Engineer: What surface does this 76-residue minibinder cover? Its target is a gamma-glutamylcyclotransferase AIG2-like domain-containing protein from Sphingobium, possibly just one domain of it.

Target: MNSPFRLFTYGQLMPGGTGYQTLGLEHRTRHLGPDRVAGRLYHLGDYPGLITGAHGIVQGEVLEFEEPGLIEEIDLYELYDPENPVGSEYRRIEVDLLDSPRRVWTYEYNRTVRDRPIIATGNWRMR

Starting binder: MPEYTRAERDKVVLAYVEFKKRVEARLSDPKDVARVLKLARKWIYEGKYAPAEDVIAKLQSPGFVDELIEKVLASR

Structure prediction before any mutation:
């Protein structure tokens, strides 16, 4: 029995984002709707970074999929190497959703944010 | 630290997706396909310090598809 992946997206992998379009996610995922996670969202240029934590709220969209191999494509897009998490720009981690009783995957930024602006809205679309 | 821009990453991922289609056209066993694709991803991750154009060109080359398929079939 296949267990679906559920992924909290908050940047270019959200519906309307360039990664969502590049990976054809409209036809490859089920949309579970908007949700939020505890953390801060940082402006990294053309894309954001999430740091999970007790301070802040980040808004996003939850995608669900079962297609074999899709998670590897998304990992590649995020520069997450499962065999070298420490060296990766993003790490795929589990996170609790705030608006539903689910624990899902997301990509947490794995570089310093010391000199990066916080996106005060916690919402990439309203940055 | 030399990392790809999002635009460069989009192009690398597209090249990988096209590479995947070529592998799937040549191999019927999903386990063999998965093994070839794992080797390709490993090569991409190890090459992240190379210009994105060189990574894309390698993924598009017919010789690279042949090389990785041969390696997997020889090892089963």
């Amino acid at each position: 029995m296949n267990s679906p992946f559920r992924l909290f997206t908050y940047g270019q992998l959200m519906p309307g984002g360039t990664g969502y379009q590049t990976l054809g996610l409209e036809h490859r995922t089920r949309h579970l709707g908007p949700d939020r996670v505890a953390g801060r969202l940082y402006h990294l240029g053309d894309y954001p970074g999430l740091i999970t934590g007790a301070h802040g709220i980040v808004q996003g969209e939850v995608l669900e999929f079962e297609e074999p191999g899709l998670i590897e494509e998304i990992d590649l897009y995020e520069l997450y190497d499962p065999e070298n998490p420490v060296g990766s720009e993003y790490r795929r981690i589990e996170v609790d959703l705030l608006d539903s009783p689910r624990r899902v995957w997301t990509y947490e930024y794995n570089r310093t944010v010391r000199d990066r602006p916080i996106i005060a809205t916690g919402n990439w679309r309203m940055r | 630290m030399p990392e790809y821009t999002r635009a460069e990453r989009d192009k690398v991922v597209l090249a990988y997706v096209e590479f995947k289609k070529r592998v799937e056209a040549r191999l019927s066993d999903p386990k063999d396909v998965a093994r070839v694709l794992k080797l390709a991803r490993k090569w991409i991750y190890e090459g992240k310090y190379a210009p994105a154009e060189d990574v894309i060109a390698k993924l598009q080359s017919p010789g690279f598809v042949d090389e990785l398929i041969e390696k997997v079939l020889a090892s089963r």

Analyst: Mainly a helix and the loop after it, where the target's Leu76, Tyr77, Leu79 and Tyr80 lie among acidic Glu72, Glu73, Asp81 and Glu83. All structures and binding outcomes here are computed, and none is measured.

Engineer: The binder's Leu14, in helix 1, rests against target Thr22. Quick check on Leu14Lys: gain, loss, or wash?

Analyst: A predicted wash, so the start remains the working design. Lysine also meets Thr22, probably through its hydrocarbon stem.

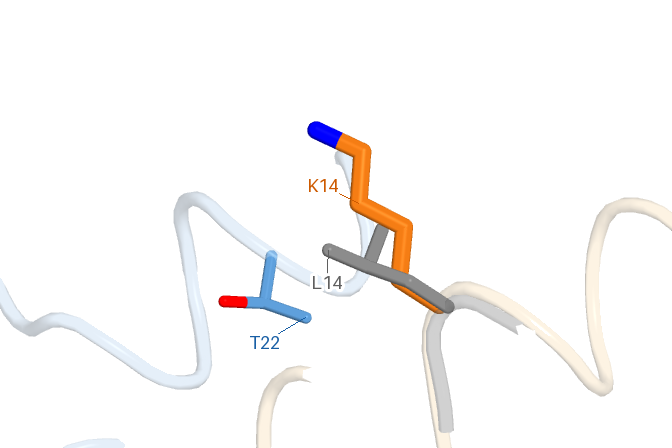
Leu14Lys beside target Thr22, with the old side chain gray, the new one orange and the target blue. In every panel, a dashed line is a polar contact in that particular model; a bond that most other predictions lack is treated as absent in the text.

Engineer: Binder loop residue Glu3 forms a salt bridge with target Arg111 but sits near target Glu89. Before I order Glu3Tyr, does it hurt binding?

Analyst: No, it is predicted to be neutral, and Glu3 stays. Tyrosine lies against Arg111 and hydrogen-bonds to it. Losing both an attraction and a repulsion may even out.

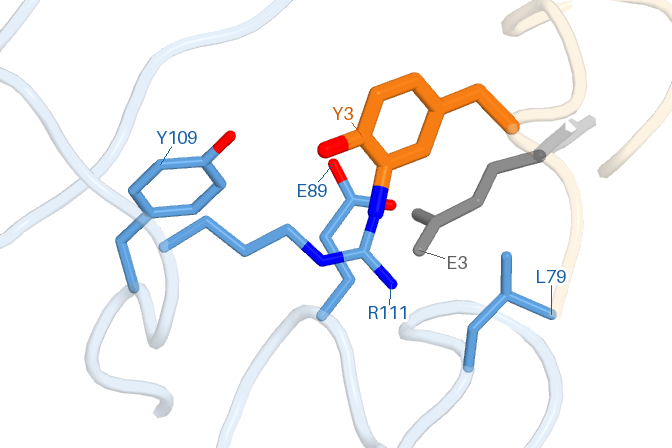
Glu3Tyr with target Glu89 and Arg111.

Engineer: Gln60, in binder helix 3, has no lasting target contact. Does Gln60Glu make the binder less sticky?

Analyst: No, equally sticky in the model, so Gln60 stays. Glutamate also finds no partner, which probably explains it.

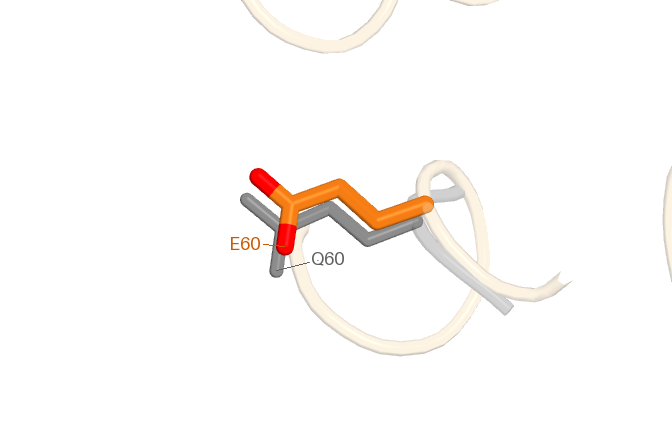
Gln60Glu, with no target residue close enough to show.

Engineer: Tyr45, in binder helix 2, lies against target Leu76, Tyr80 and Asp81, and hydrogen-bonds to Tyr80's backbone. Should Tyr45Asn go into affinity maturation?

Analyst: No, it is expected to undermine binding. Asparagine keeps only Asp81. New contacts elsewhere, including a salt bridge from binder Arg41 to target Glu72, apparently cannot replace the ring's packing.

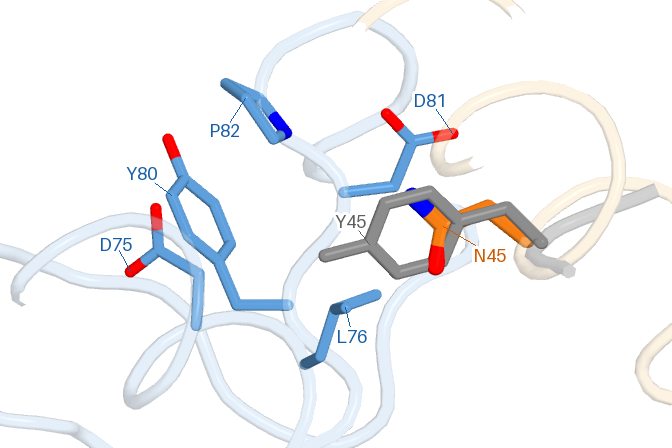
Tyr45Asn with target Leu76, Tyr80 and Asp81.

Engineer: In which direction does Tyr45Phe, at that same site, push binding?

Analyst: Nowhere, by prediction, and Tyr45 stays. Phenylalanine loses the hydrogen bond but touches target Leu76, Leu79, Tyr80 and Asp81. Together, these variants suggest that the ring matters more than the hydroxyl.

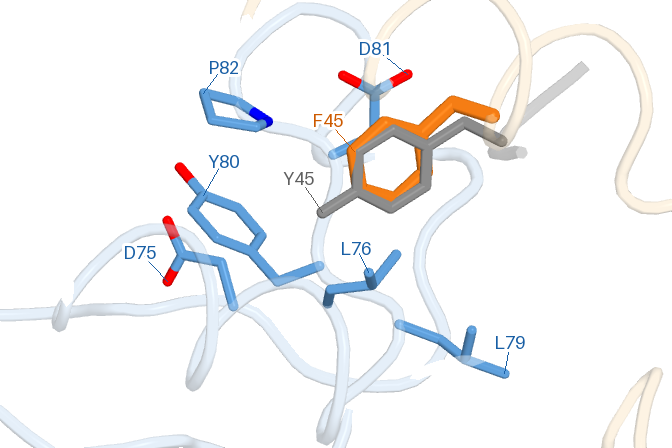
Tyr45Phe with target Leu76, Leu79, Tyr80 and Asp81.

Engineer: Lys20, in binder helix 1, forms a salt bridge with target Glu73, close to the target's positive Arg28. Is Lys20Asn a gain, loss, or wash?

Analyst: A predicted loss. Asparagine hydrogen-bonds to Glu73, but the charge pair seems worth more, even with Arg28 nearby.

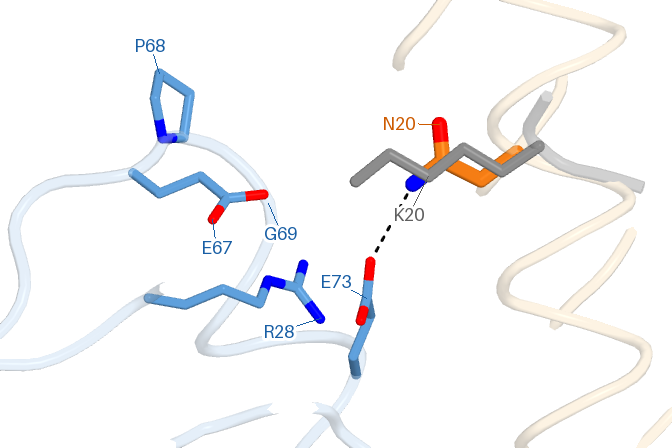
Lys20Asn with target Arg28 and Glu73.

Engineer: Arg9, in binder helix 1, leans on target Leu79. Before Arg9Ile goes on the order sheet, does it hurt?

Analyst: No, it helps predicted binding and joins the working design. Isoleucine touches target Tyr77 as well as Leu79. A compact hydrophobic side chain probably suits this patch better than a charged one, even though binder Glu3 loses its bridge to target Arg111.

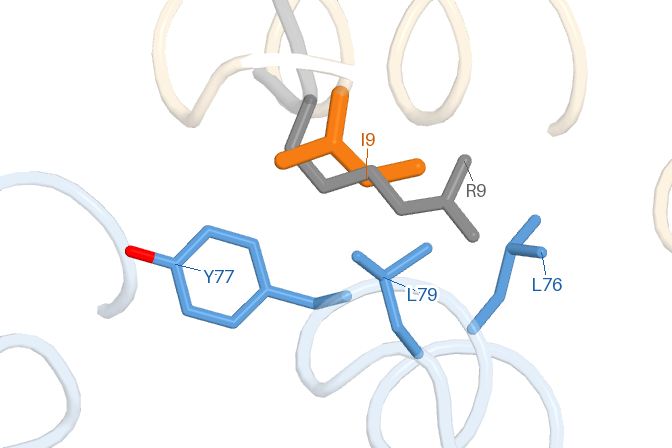
Arg9Ile with target Leu76, Tyr77 and Leu79.

Engineer: Arg41, in binder helix 2, lies against target Glu72. Is the Arg41His variant less sticky?

Analyst: Yes, far less in the model. Histidine touches target Glu72 and Pro82 and hydrogen-bonds to Glu72's backbone, so the contacts don't explain the drop. Losing positive charge beside an acidic surface might.

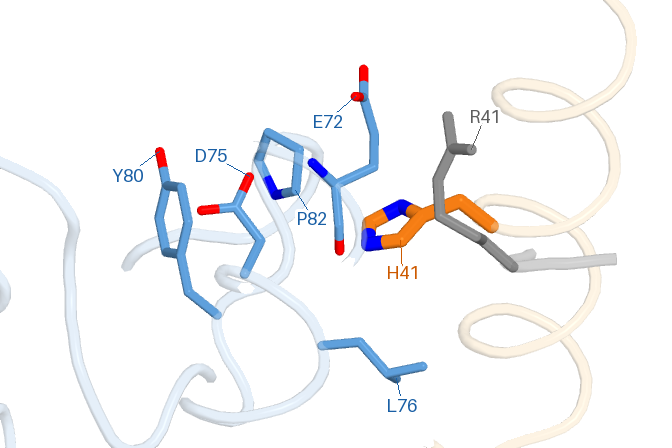
Arg41His with target Glu72, Asp75 and Pro82.

Engineer: Does Arg41Asp, beside the same glutamate, belong in the maturation round?

Analyst: No, predicted binding falls sharply, and Arg41 stays. The binder cannot be placed reliably, so its contacts are unknown. Repulsion from target Glu72 is plausible, and both substitutions fit a preference for a long, positive side chain.

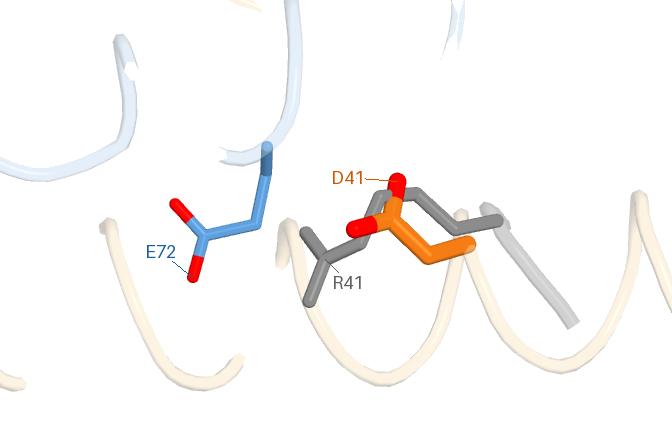
Arg41Asp with target Glu72.

Engineer: Lys38, also in binder helix 2, forms a salt bridge with target Glu83. Which way does Lys38Asn move binding?

Analyst: Computed binding stays put, and Lys38 is kept. Asparagine only grazes Glu83, suggesting that this bridge contributes little.

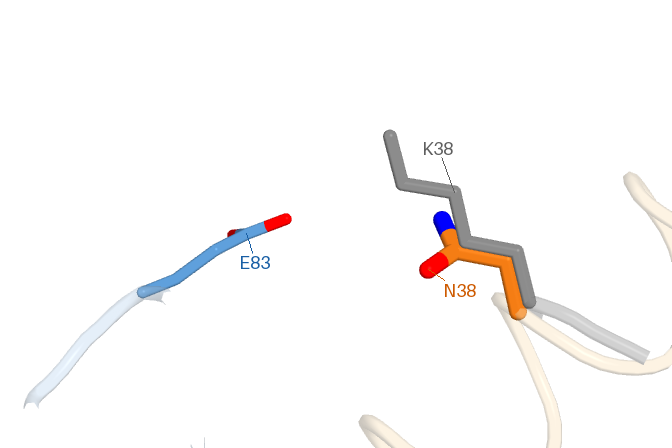
Lys38Asn with target Glu83.

Engineer: Binder loop residue Tyr4 makes no consistent target contact. Tyr4Lys: gain, loss, or wash?

Analyst: A wash in the prediction, so it is set aside. Lysine finds no partner either, and changes elsewhere, including binder Glu3 regaining target Arg111, bring no clear benefit.

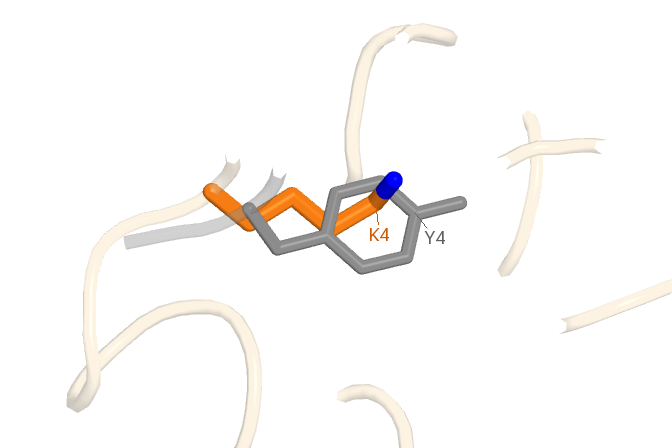
Tyr4Lys, with no target residue near enough to draw.

Engineer: Back to binder Lys20, the partner of target Glu73. Before I order Lys20Leu, does binding suffer?

Analyst: Yes, the predicted loss is large, so Lys20 stays. Leucine scarcely reaches Glu73. It offers neither lysine's charge nor asparagine's hydrogen bond, which likely makes it a poor match for this polar site.

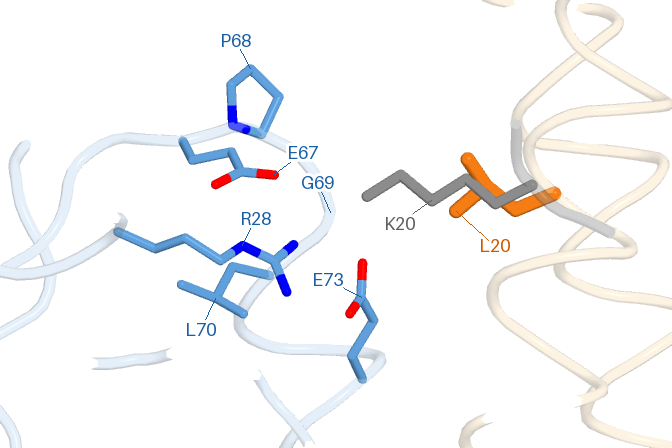
Lys20Leu with target Arg28 and Glu73.

Engineer: Arg6, in binder helix 1, touches target Tyr47 and hydrogen-bonds to the backbone of target Tyr77. Does Arg6Asn reduce stickiness?

Analyst: No, it is modelled as about equally sticky, and Arg6 stays. Asparagine hydrogen-bonds to target Thr18 and Tyr77, while binder Asp10 gains a hydrogen bond to target Thr22. One polar arrangement seems to replace another.

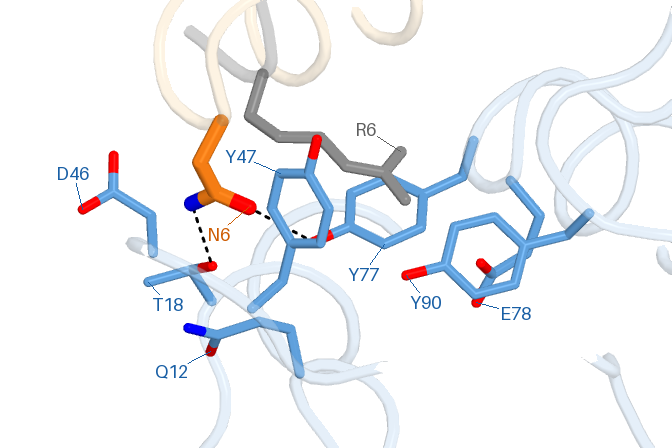
Arg6Asn with target Thr18, Tyr47 and Tyr77.

Engineer: Binder Tyr4 still lacks a regular partner. Should Tyr4Phe go into affinity maturation?

Analyst: Yes, it boosts predicted binding and enters the working design. Phenylalanine settles against target Leu79, perhaps more readily without a hydroxyl to keep hydrated. Salt bridges from binder Glu3 to target Arg111 and binder Arg6 to target Glu89 also appear and may contribute.

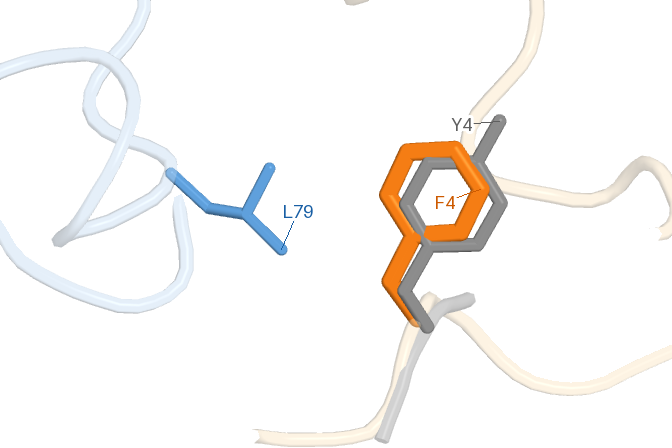
Tyr4Phe with target Leu79.

Engineer: Binder Ile9 sits against target Tyr77 and Leu79. In which direction does Ile9Phe push binding?

Analyst: Steeply downward in the model, so Ile9 stays. The ring keeps those neighbors and adds target Leu76, but binder Arg6 loses its bridge to target Glu89. The extra bulk may disturb the surrounding fit.

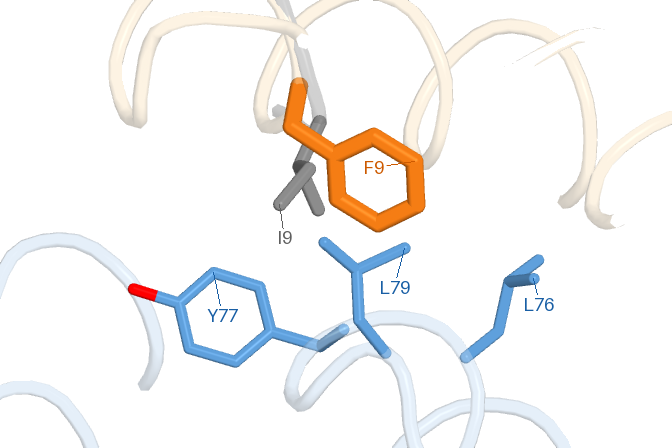
Ile9Phe with target Leu76, Tyr77 and Leu79.

Engineer: Binder Phe4 now rests on target Leu79. Quick check on Phe4Trp: gain, loss, or wash?

Analyst: A computed wash, leaving Phe4 in place. Tryptophan also covers Leu79, so the loop apparently has room for a larger ring but gains nothing from it.

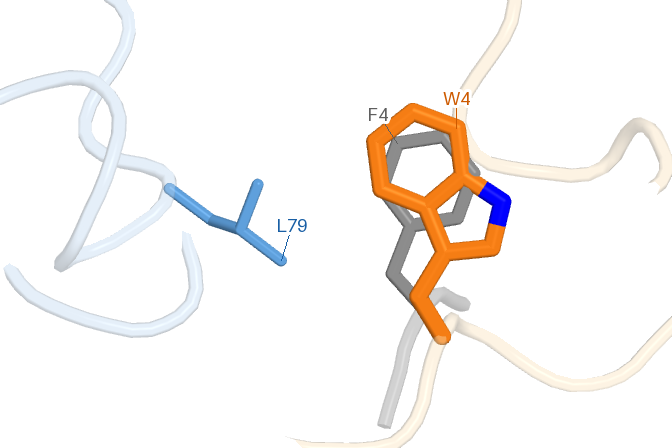
Phe4Trp with target Leu79.

Engineer: Binder Arg6 now bridges to target Glu78 and Glu89, besides meeting Tyr47 and Tyr77. Before I order Arg6Phe, does it hurt?

Analyst: No, it is predicted to be essentially neutral, and Arg6 is retained. Phenylalanine lies against target Gln12, Thr18, Asp46 and Tyr47. That packing may offset the lost polar bonds.

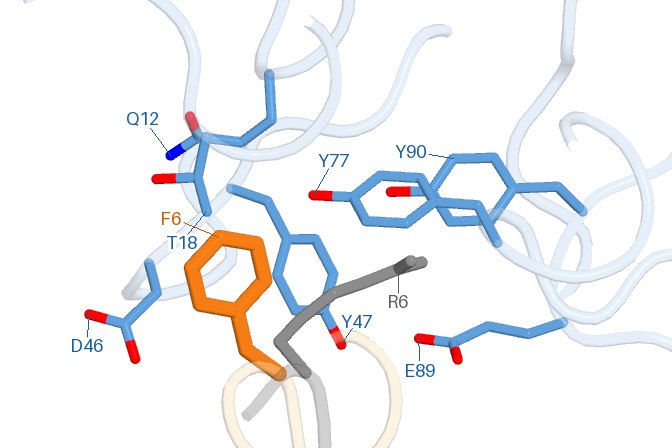
Arg6Phe with target Gln12, Thr18, Asp46 and Tyr47.

Engineer: Asp10, in binder helix 1, just brushes target Thr22 and Tyr77. Is the binder less sticky with Asp10Glu?

Analyst: No, it is expected to be equally sticky, so Asp10 stays. The longer glutamate rests against both and hydrogen-bonds to target Thr18. These contacts don't explain the lack of change.

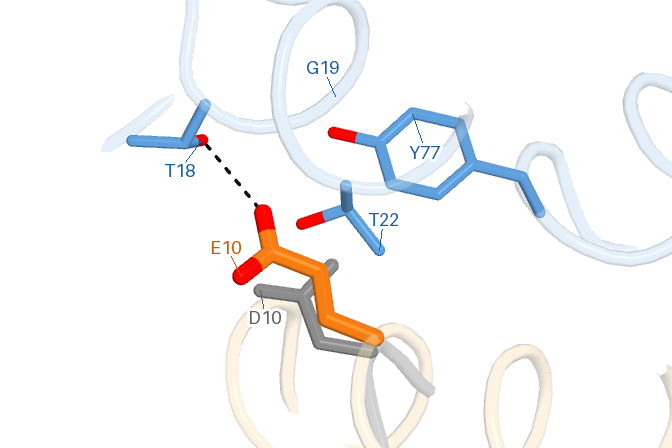
Asp10Glu with target Thr18, Thr22 and Tyr77.

Engineer: Binder Glu3 again pairs with target Arg111, near target Glu89. Should Glu3Asn go into maturation?

Analyst: It's optional, since predicted binding seems unaffected, and Glu3 stays. Asparagine makes no lasting contact, while binder Met1 reaches target Leu79, Asp81 and Gly87, and binder Tyr45 and Lys48 lose contacts. These shifts may cancel.

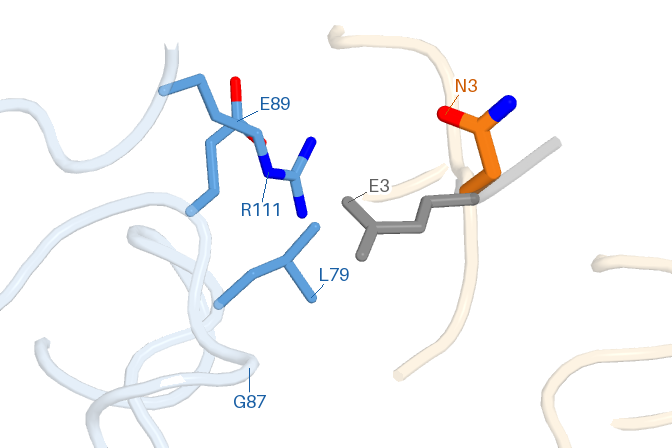
Glu3Asn with target Leu79, Gly87, Glu89 and Arg111.

Engineer: Which design comes out best overall?

Analyst: Arg9Ile/Tyr4Phe, which is predicted to bind far better than the start and has a confidently modelled interface.

Its sequence: MPEFTRAEIDKVVLAYVEFKKRVEARLSDPKDVARVLKLARKWIYEGKYAPAEDVIAKLQSPGFVDELIEKVLASR

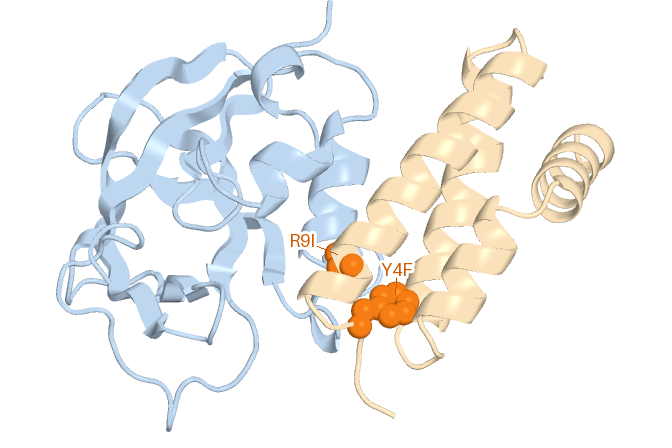
The final complex, with the target pale blue, the binder pale orange and binder Phe4 and Ile9 as orange spheres.

Engineer: So what does this target want from a binder?

Analyst: The predictions favor hydrophobic cover over the target's Leu76, Tyr77, Leu79 and Tyr80. On the binder, that means compact isoleucine at position 9, phenylalanine or tryptophan at 4, and tyrosine or phenylalanine at 45. Binder Val13, Tyr16 and Ile44 also touch this patch, though no variant tests them.

They also favor long, positive side chains along the target's acidic helix, with binder Lys20 facing target Glu73 and binder Arg41 facing target Glu72. Binder positions 3, 6, 10, 14, 38 and 60 tolerate the substitutions tried. The changes to avoid, by these predictions, are a bulky ring at 9, a small polar residue at 45, and loss of the positive charge at 20 or 41.